The target is Isochorismatase domain-containing protein 1, from Rhabditida.

Target sequence: MAAARFLRLLPSDSALLVCDLQEKFRNHIQYFPQIVEVTRRLIEAAKLLDMKIIATEQNPKGLGHTVAELELQRHQIPVFTKTKFSMCARSFVKNLVMASNL

Starting minibinder sequence: SKIKNILLVFPFQLDGSSKEDIKEVLKDVLDLAKKFDSNAKVEIISASENGVLVLTLEASSDFDEISEALNKFLEKVESGDSSFQSGVAQ

In silico complex, binder last:
Amino acid sequence: MAAARFLRLLPSDSALLVCDLQEKFRNHIQYFPQIVEVTRRLIEAAKLLDMKIIATEQNPKGLGHTVAELELQRHQIPVFTKTKFSMCARSFVKNLVMASNL
Amino acid sequence: SKIKNILLVFPFQLDGSSKEDIKEVLKDVLDLAKKFDSNAKVEIISASENGVLVLTLEASSDFDEISEALNKFLEKVESGDSSFQSGVAQ
Repeated sequence: MAAARFLRLLPSDSALLVCDLQEKFRNHIQYFPQIVEVTRRLIEAAKLLDMKIIATEQNPKGLGHTVAELELQRHQIPVFTKTKFSMCARSFVKNLVMASNL
Repeated sequence: SKIKNILLVFPFQLDGSSKEDIKEVLKDVLDLAKKFDSNAKVEIISASENGVLVLTLEASSDFDEISEALNKFLEKVESGDSSFQSGVAQ
């Protein structure tokens, strides 16, 4: 029951982390359209609940930006760039600390 | 304002050989969550043709437990099996 699980979270102590869902991956990742649609729905829910949302991009000059369907700019979702997938946690630590201390 | 629950979405099969990188990211995210709350958890959310797939990891999970759970989860995602449920119904 995915919806019930989401509703049990307290938005004030939860975060949605969107990692590297970028344009150049569309044709290389099995089920990429389905992953994007689930993520779009999660972003809509998180915005309604005023939950923190953070996104990362790996080498956007080479791999493109986060897919347009997610509308990160319109949602004012901060996007942080990095050079490797494995750097997701470091980017999130930096951003979660900054957001939590404001 | 402490973060206890992390919902994580990322592209699976980033290059077909990235499973170890994914495990390290998950361990690092869990370690981050532990700094805020020892009862924190991370939910990995993905999708296949047939539905939404969710894996829940407790902050107390060690690397071997994360690795085994992730291997099973990724196999279900790669096979398109939407019946995978790691303690949570879909």

No experiment stands behind the structures or binding outcomes here; all are computed predictions.

## Mutant 1: Ser1Met + Gly16Leu

Predicted binding strength for Ser1Met + Gly16Leu is far lower than for the starting sequence, which remains the working design. The binder's Ser1 only grazes target Ser12 and Ser100, while Met1 settles against Ser12. Loop position 16 has no lasting contact either way. The binder also shifts, pulling its Phe10 and Val25 off target Phe85, a loss that may outweigh the contacts it gains.

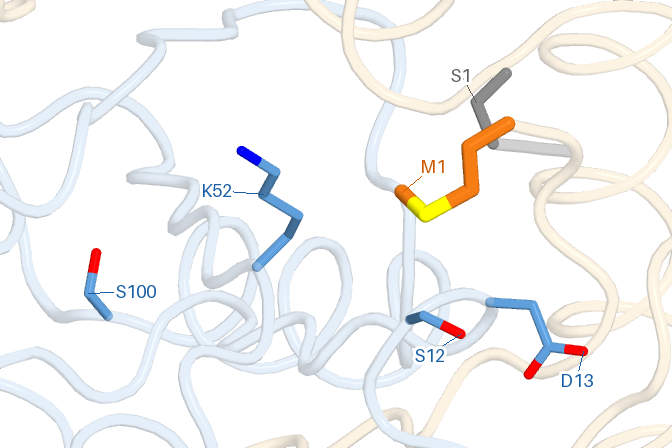
Ser1Met near target Ser12 and Ser100, with the old side chain in gray, the new one in orange and target residues in blue. In every panel, a dashed line is a polar contact in that particular model; the text goes by what most predictions agree on, which may be fewer bonds.

## Mutant 2: Gly87Glu

Gly87Glu is predicted to impair binding and is dropped. Position 87, in the binder's third helix, has no stable contact with the target as either residue, so local contacts don't explain the result. The pose does move, and again binder Phe10 and Val25 let go of target Phe85.

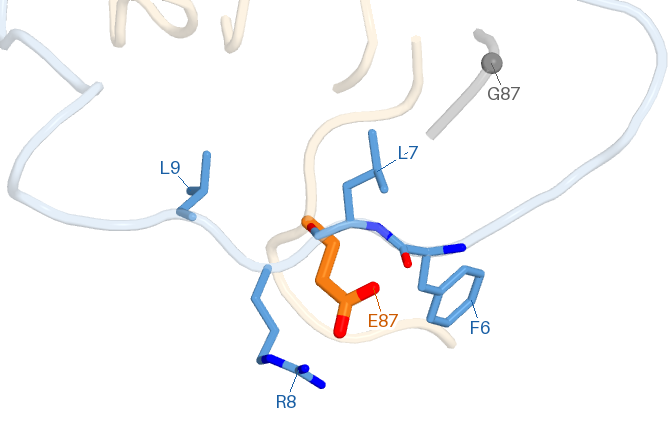
Gly87Glu near target Phe6, Leu7, Arg8 and Leu9, with the old binder overlaid on the new pose.

## Mutant 3: Leu8Thr + Glu43Val

With Leu8Thr + Glu43Val, the modelled affinity stays about where it was, and the working design is unchanged. On the binder's first strand, Thr8 keeps leucine's contact with target Leu17 and adds a hydrogen bond to its backbone. On the second strand, Val43 gives up glutamate's salt bridge to target Arg5. The pose shifts, costing binder Val9 its backbone hydrogen bonds but bringing new contacts with target Tyr31. Gains and losses may roughly cancel.

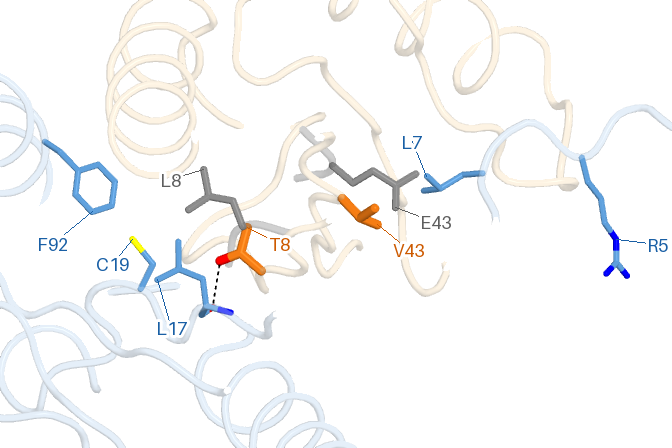
Leu8Thr + Glu43Val with target Arg5, Leu17 and Cys19.

## Mutant 4: Asp21Met + Glu49Pro

Computed binding strength for Asp21Met + Glu49Pro is higher than for the working design, so both mutations carry forward. In the binder's first helix, Asp21 hardly reaches target Phe85, whereas Met21 lies against it. A flexible, nonpolar side chain suits an aromatic ring better than a carboxylate does. Binder Pro49 keeps glutamate's contact with target Tyr31 and may stiffen its loop. Either mutation could account for the gain.

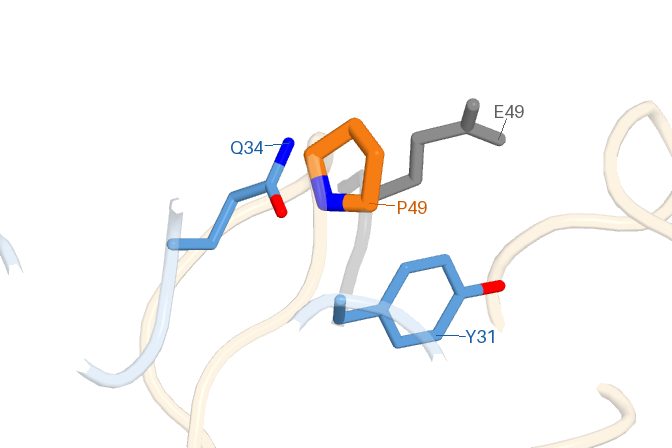
Glu49Pro beside target Tyr31 and Gln34.

## Mutant 5: Lys4Arg + Asp28Tyr

Lys4Arg + Asp28Tyr is expected to weaken binding severely and is set aside. Arg4, in the binder's opening loop, preserves lysine's backbone hydrogen bond to target Asp13. In the first helix, Asp28 skims target Ser86 and Ala89, while the much larger Tyr28 leans on target Arg90. The binder repositions, separating its Ile45 from target Leu42 and its Ser48 from target Tyr31. Tyrosine's bulk is a plausible cause, though it isn't tested alone.

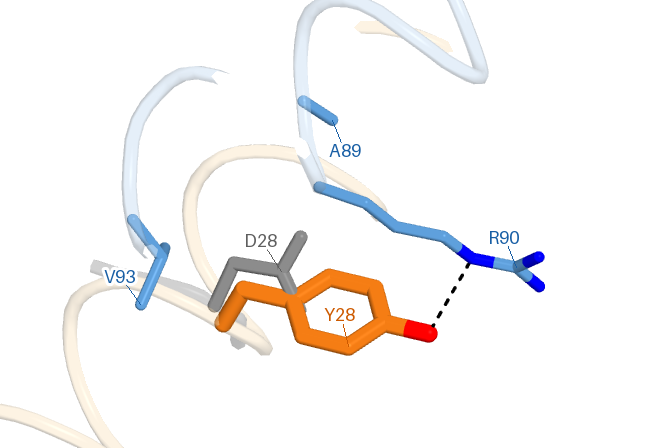
Asp28Tyr near target Ala89, Arg90 and Val93, with the old binder overlaid on the new pose.

## Mutant 6: Leu14Ala + Glu24Gln

With Leu14Ala + Glu24Gln, predicted affinity is essentially unchanged, and neither mutation is kept. In this working design, loop residue Leu14 has no persistent target contact, and neither does its replacement. Glu24, in the binder's first helix, only brushes target Ser86, and Gln24 loses that touch. There seems to be little at stake.

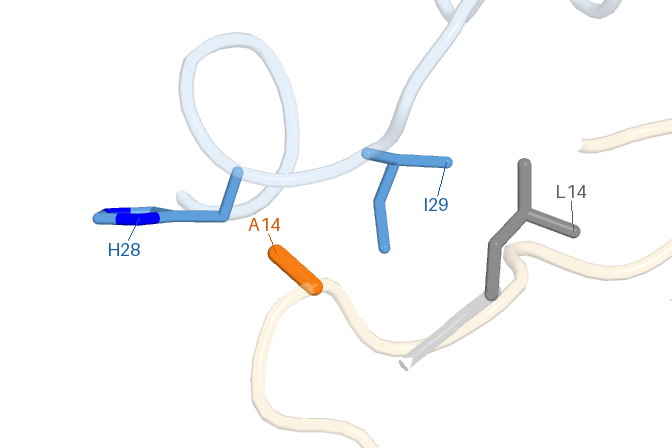
Leu14Ala near target His28 and Ile29, with the old binder overlaid on the new pose.

## Mutant 7: Phe12Ile + Val77Ile

Modelled binding for Phe12Ile + Val77Ile is stronger, making this the new working design. In a binder loop, Phe12 lightly touches target Ile29, Gln30 and Ile35, while Ile12 grazes only Ile29. In the second helix, isoleucine's extra carbon turns a marginal contact with target Tyr31 into real packing. Binder Asn5 also gains a hydrogen bond to target Asp13. Better coverage of the tyrosine ring is an appealing explanation, but the mutations can't be credited separately.

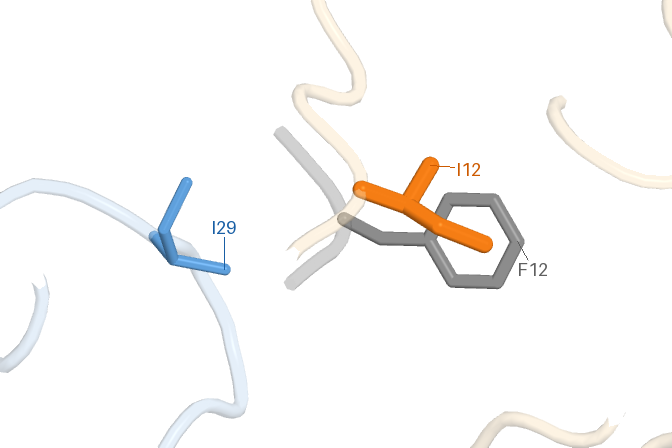
Phe12Ile beside target Ile29.

## Mutant 8: Asp28Gln + Ala47Leu

Asp28Gln + Ala47Leu is predicted to damage binding badly and is discarded. Beforehand, binder Asp28 scarcely meets target Ala89, while second-strand Ala47 sits against target Gln34 and Val38. The mutant can't be placed reliably, so its contacts are unknown. Leucine may be too large for the space beside that target helix.

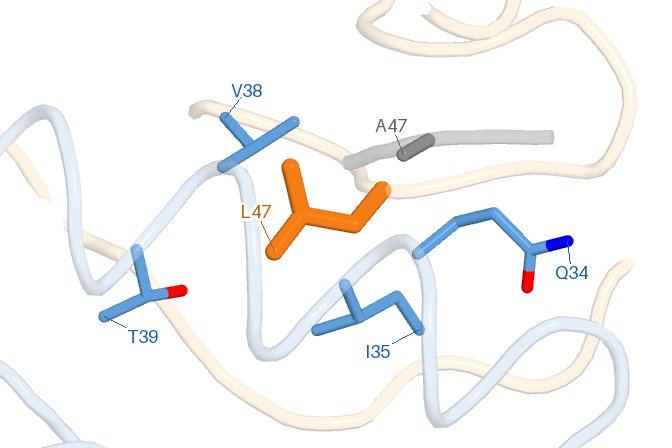
Ala47Leu with target Gln34, Ile35, Val38 and Thr39.

## Mutant 9: Asn5Met + Glu43Arg

With Asn5Met + Glu43Arg, computed affinity falls steeply, and the working design stands. First-strand Asn5 normally nestles against target Leu9 and Ser14 and hydrogen bonds with Asp13 and Ala15. Binder Glu43 pairs with target Arg5. No dependable pose emerges for the mutant, but both mutations are suspects: methionine lacks asparagine's polar amide, and arginine would put like charges together. Since mutant 3 tolerates losing the salt bridge, that loss alone seems insufficient.

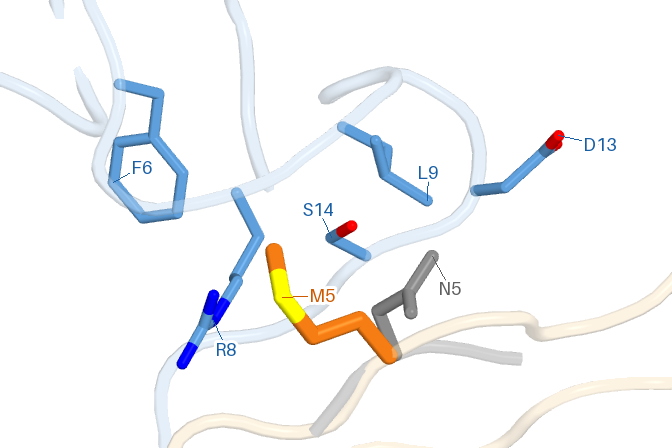
Asn5Met among target Leu9, Asp13 and Ser14.

## Mutant 10: Val54Ser

Predicted binding strength for Val54Ser is lower than for the working design, so valine stays. From the binder's third strand, Val54 rests against target Arg5, which the smaller, polar serine hardly reaches. Arginine has a hydrocarbon stem as well as a charged tip, and valine may be the better partner for it. Binder Asn5 also loses its added hydrogen bond to target Asp13.

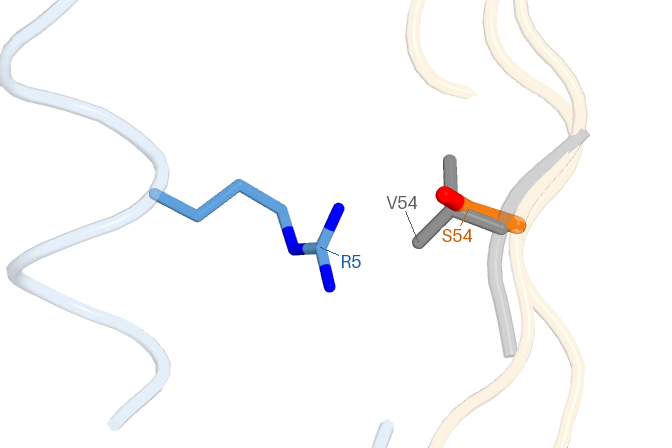
Val54Ser beside target Arg5.

## Mutant 11: Ile3Asn + Ser48Leu

Ile3Asn + Ser48Leu is expected to impair binding greatly and is not kept. In the working design, Ile3 of the opening loop tucks against target Asp13, Ser14, Lys52 and Leu96, and second-strand Ser48 meets target Tyr31. The mutant's placement is uncertain. Asparagine may sacrifice nonpolar packing, leucine may crowd the tyrosine, or both.

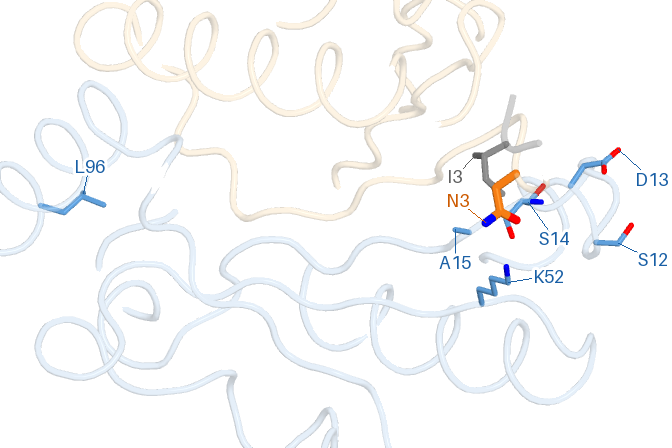
Ile3Asn with target Asp13, Ser14, Lys52 and Leu96.

## Mutant 12: Ile45Phe + Thr56Tyr

With Ile45Phe + Thr56Tyr, modelled affinity drops sharply, and the pair is rejected. Ile45, on the binder's second strand, makes a hydrophobic contact with target Leu42, while third-strand Thr56 just reaches target Arg5. Aromatic rings may not fit between this sheet and the target, though there is no trustworthy mutant pose to confirm it.

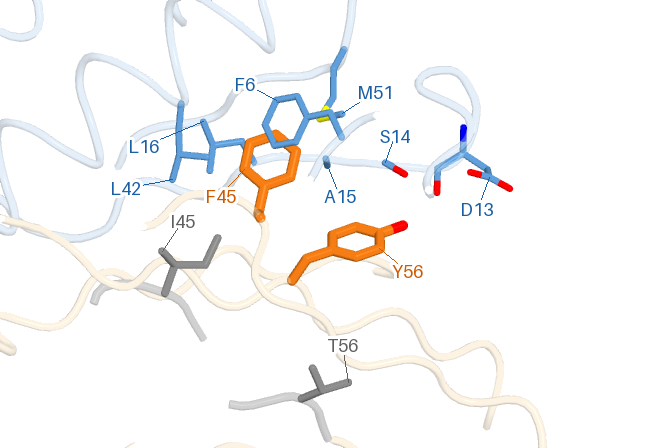
Ile45Phe + Thr56Tyr overlaid on the earlier design's pose, near target Phe6, Leu16 and Leu42.

## Mutant 13: Ile12Leu + Ala47Val

Computed binding for Ile12Leu + Ala47Val is far weaker than for the working design, which stays. Binder Leu12, like isoleucine, touches the target only lightly. Val47 keeps alanine's contacts with target Gln34 and Val38 and adds Ile35, but the binder's first helix loses contacts with target Ser86 and Ala89. A branched side chain at 47 may act as a wedge, adding contact locally while loosening it elsewhere.

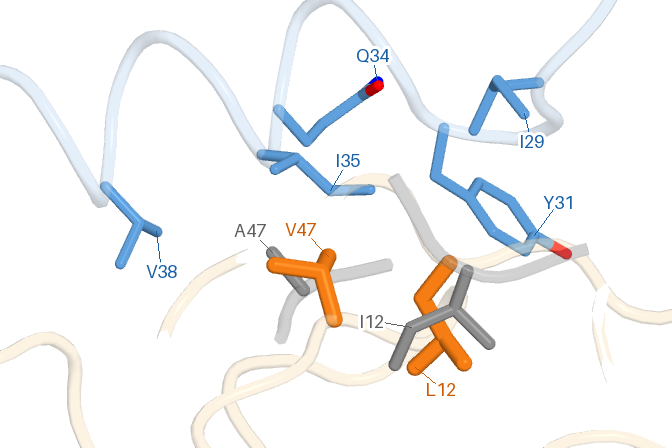
Ile12Leu + Ala47Val with target Ile29, Gln34, Ile35 and Val38.

## Mutant 14: Ile77Glu

Ile77Glu is predicted to weaken binding greatly, so isoleucine is retained. Ile77 in the binder's second helix lies against target Tyr31, whereas glutamate finds no lasting partner. This single mutation shows that the position matters in the predictions, probably because a charged side chain is a poor substitute for nonpolar contact with the ring.

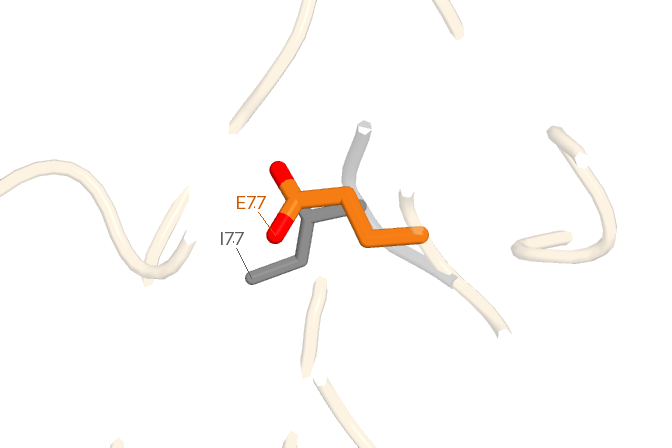
Ile77Glu, with the old binder overlaid on the new pose and no target residue close enough to draw.

## Mutant 15: Met21Glu

With Met21Glu, expected affinity plunges, and methionine stays. The binder's first helix loses the contact between Met21 and target Phe85, the pose shifts, and binder Phe10 leaves that ring too. Glutamate is close to methionine in length, and the original aspartate also engages Phe85 poorly, so nonpolar character looks more important here than reach alone.

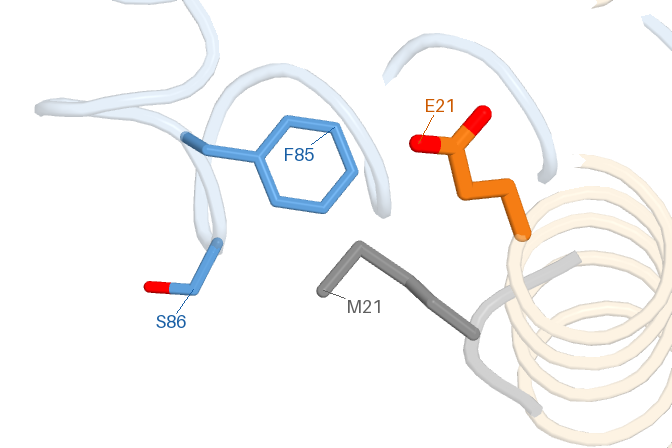
Met21Glu near target Phe85 and Ser86.

## Mutant 16: Leu7Gln

Modelled binding strength for Leu7Gln is far below that of the working design, and the mutation is dropped. On the binder's first strand, Leu7 hydrogen bonds through its backbone to target Ala15 and Leu17, while its side chain sits among target Phe6, Leu9 and Leu16. The mutant has no convincing bound arrangement. Burying a polar amide in that greasy patch is probably costly.

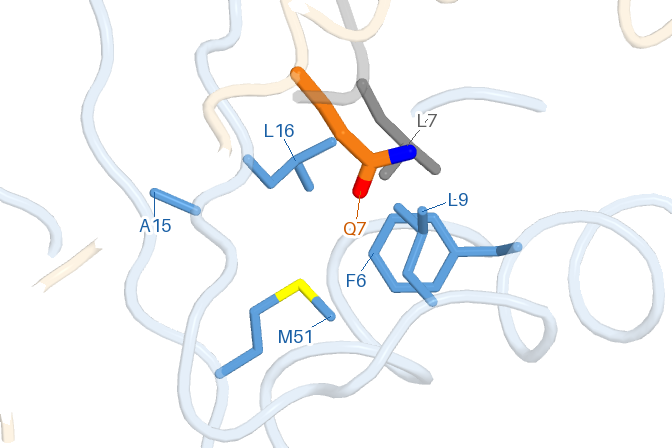
Leu7Gln among target Phe6, Leu9 and Leu16.

## Mutant 17: Ile22Thr + Ala47Ser

Ile22Thr + Ala47Ser is computed to hurt binding severely and goes no further. In the working design, first-helix Ile22 only skirts target Phe85, and Ala47 fits against target Gln34 and Val38. The mutant's contacts can't be established. Serine is small but brings a hydroxyl to a snug, partly nonpolar spot, while threonine could unsettle the binder's own helix.

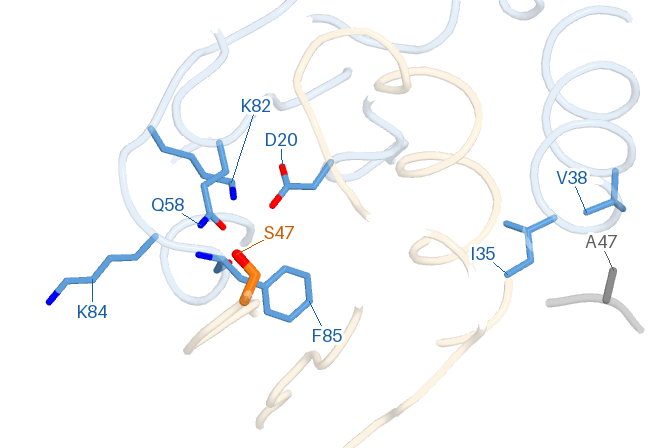
Ala47Ser overlaid on the earlier design's pose, with target Ile35, Val38 and Phe85 among the residues drawn.

## Mutant 18: Ser17Met

With Ser17Met, predicted affinity rises, and the mutation joins the working design. Binder loop residue Ser17 has no regular target contact, but methionine reaches target Phe85, alongside binder Phe10, Met21 and Val25. Other contacts rearrange: binder Ile6, for example, trades target Phe92 for Leu17. The likeliest source of the gain is fuller nonpolar coverage of the Phe85 ring.

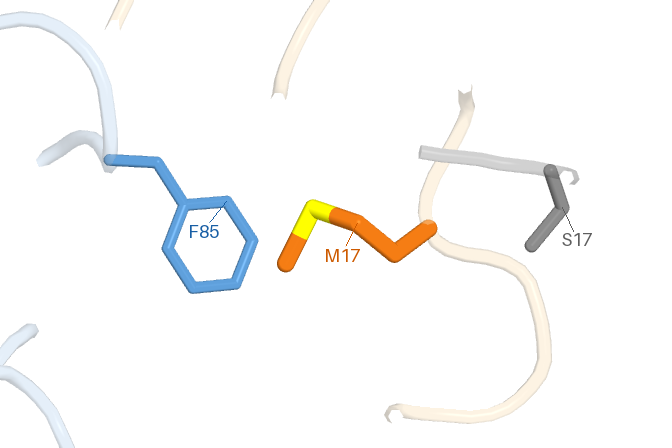
Ser17Met beside target Phe85, with the old binder overlaid on the new pose.

## Mutant 19: Leu7Val + Asp15Gln

Computed binding strength for Leu7Val + Asp15Gln is about level with the working design, so the pair is not adopted. Binder Val7 keeps the backbone hydrogen bonds and the contact with target Leu16, but no longer reaches Phe6 or Leu9. In the binder's loop, Gln15 retains aspartate's contacts with target His28 and adds a hydrogen bond, which may offset the lost packing. The salt bridge from binder Glu43 to target Arg5 also disappears.

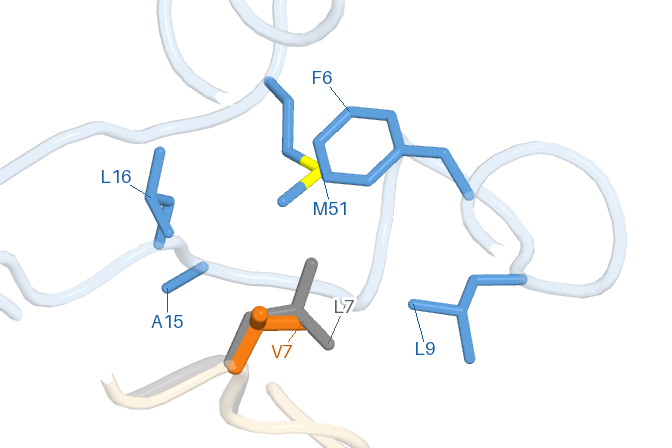
Leu7Val with target Phe6, Leu9 and Leu16.

## What this target wants

The best design is mutant 18, which carries Phe12Ile + Ser17Met + Asp21Met + Glu49Pro + Val77Ile and is predicted to bind far better than the start.

Final sequence: SKIKNILLVFPIQLDGMSKEMIKEVLKDVLDLAKKFDSNAKVEIISASPNGVLVLTLEASSDFDEISEALNKFLEKIESGDSSFQSGVAQ

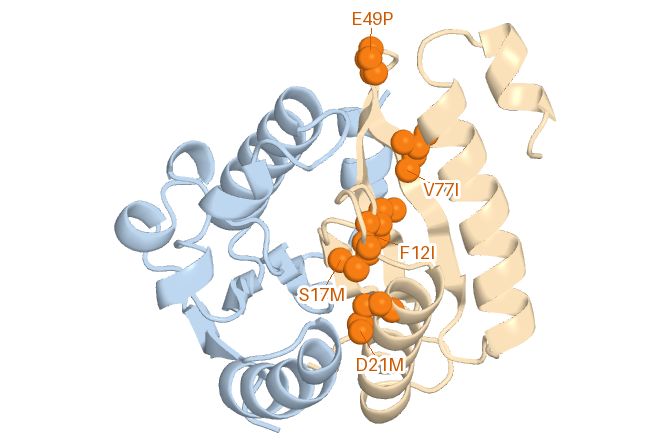
The final complex, with the target in pale blue, the binder in pale orange and side chains that differ from the start as orange spheres.

The predictions favor a binder that pairs a strand with the target's own, using the backbones of binder residues 4, 5, 7 and 9 to hydrogen bond along target Asp13 to Cys19. Binder position 7 needs a nonpolar side chain: leucine fits, valine is tolerated alongside Asp15Gln, and glutamine fares very poorly.

Around that strand, they favor hydrophobic cover for the target's aromatic rings. Binder Phe10, Met17, Met21 and Val25 surround target Phe85, while binder Ile77 joins Ser48 and Pro49 at target Tyr31. Single mutations support methionine over serine at 17, and argue strongly against glutamate at 21 or 77.

On the rest of the binder's sheet, the predictions prefer valine to serine at 54. They also favor keeping Ala47 small and nonpolar, Ile45 aliphatic, and Ile3 and Asn5 intact, although that evidence comes from paired mutations. The salt bridge from binder Glu43 looks dispensable. The main things to avoid are polar or charged groups at the hydrophobic contacts and, more tentatively, extra bulk where the binder's sheet meets the target helix running through Gln34, Val38 and Leu42.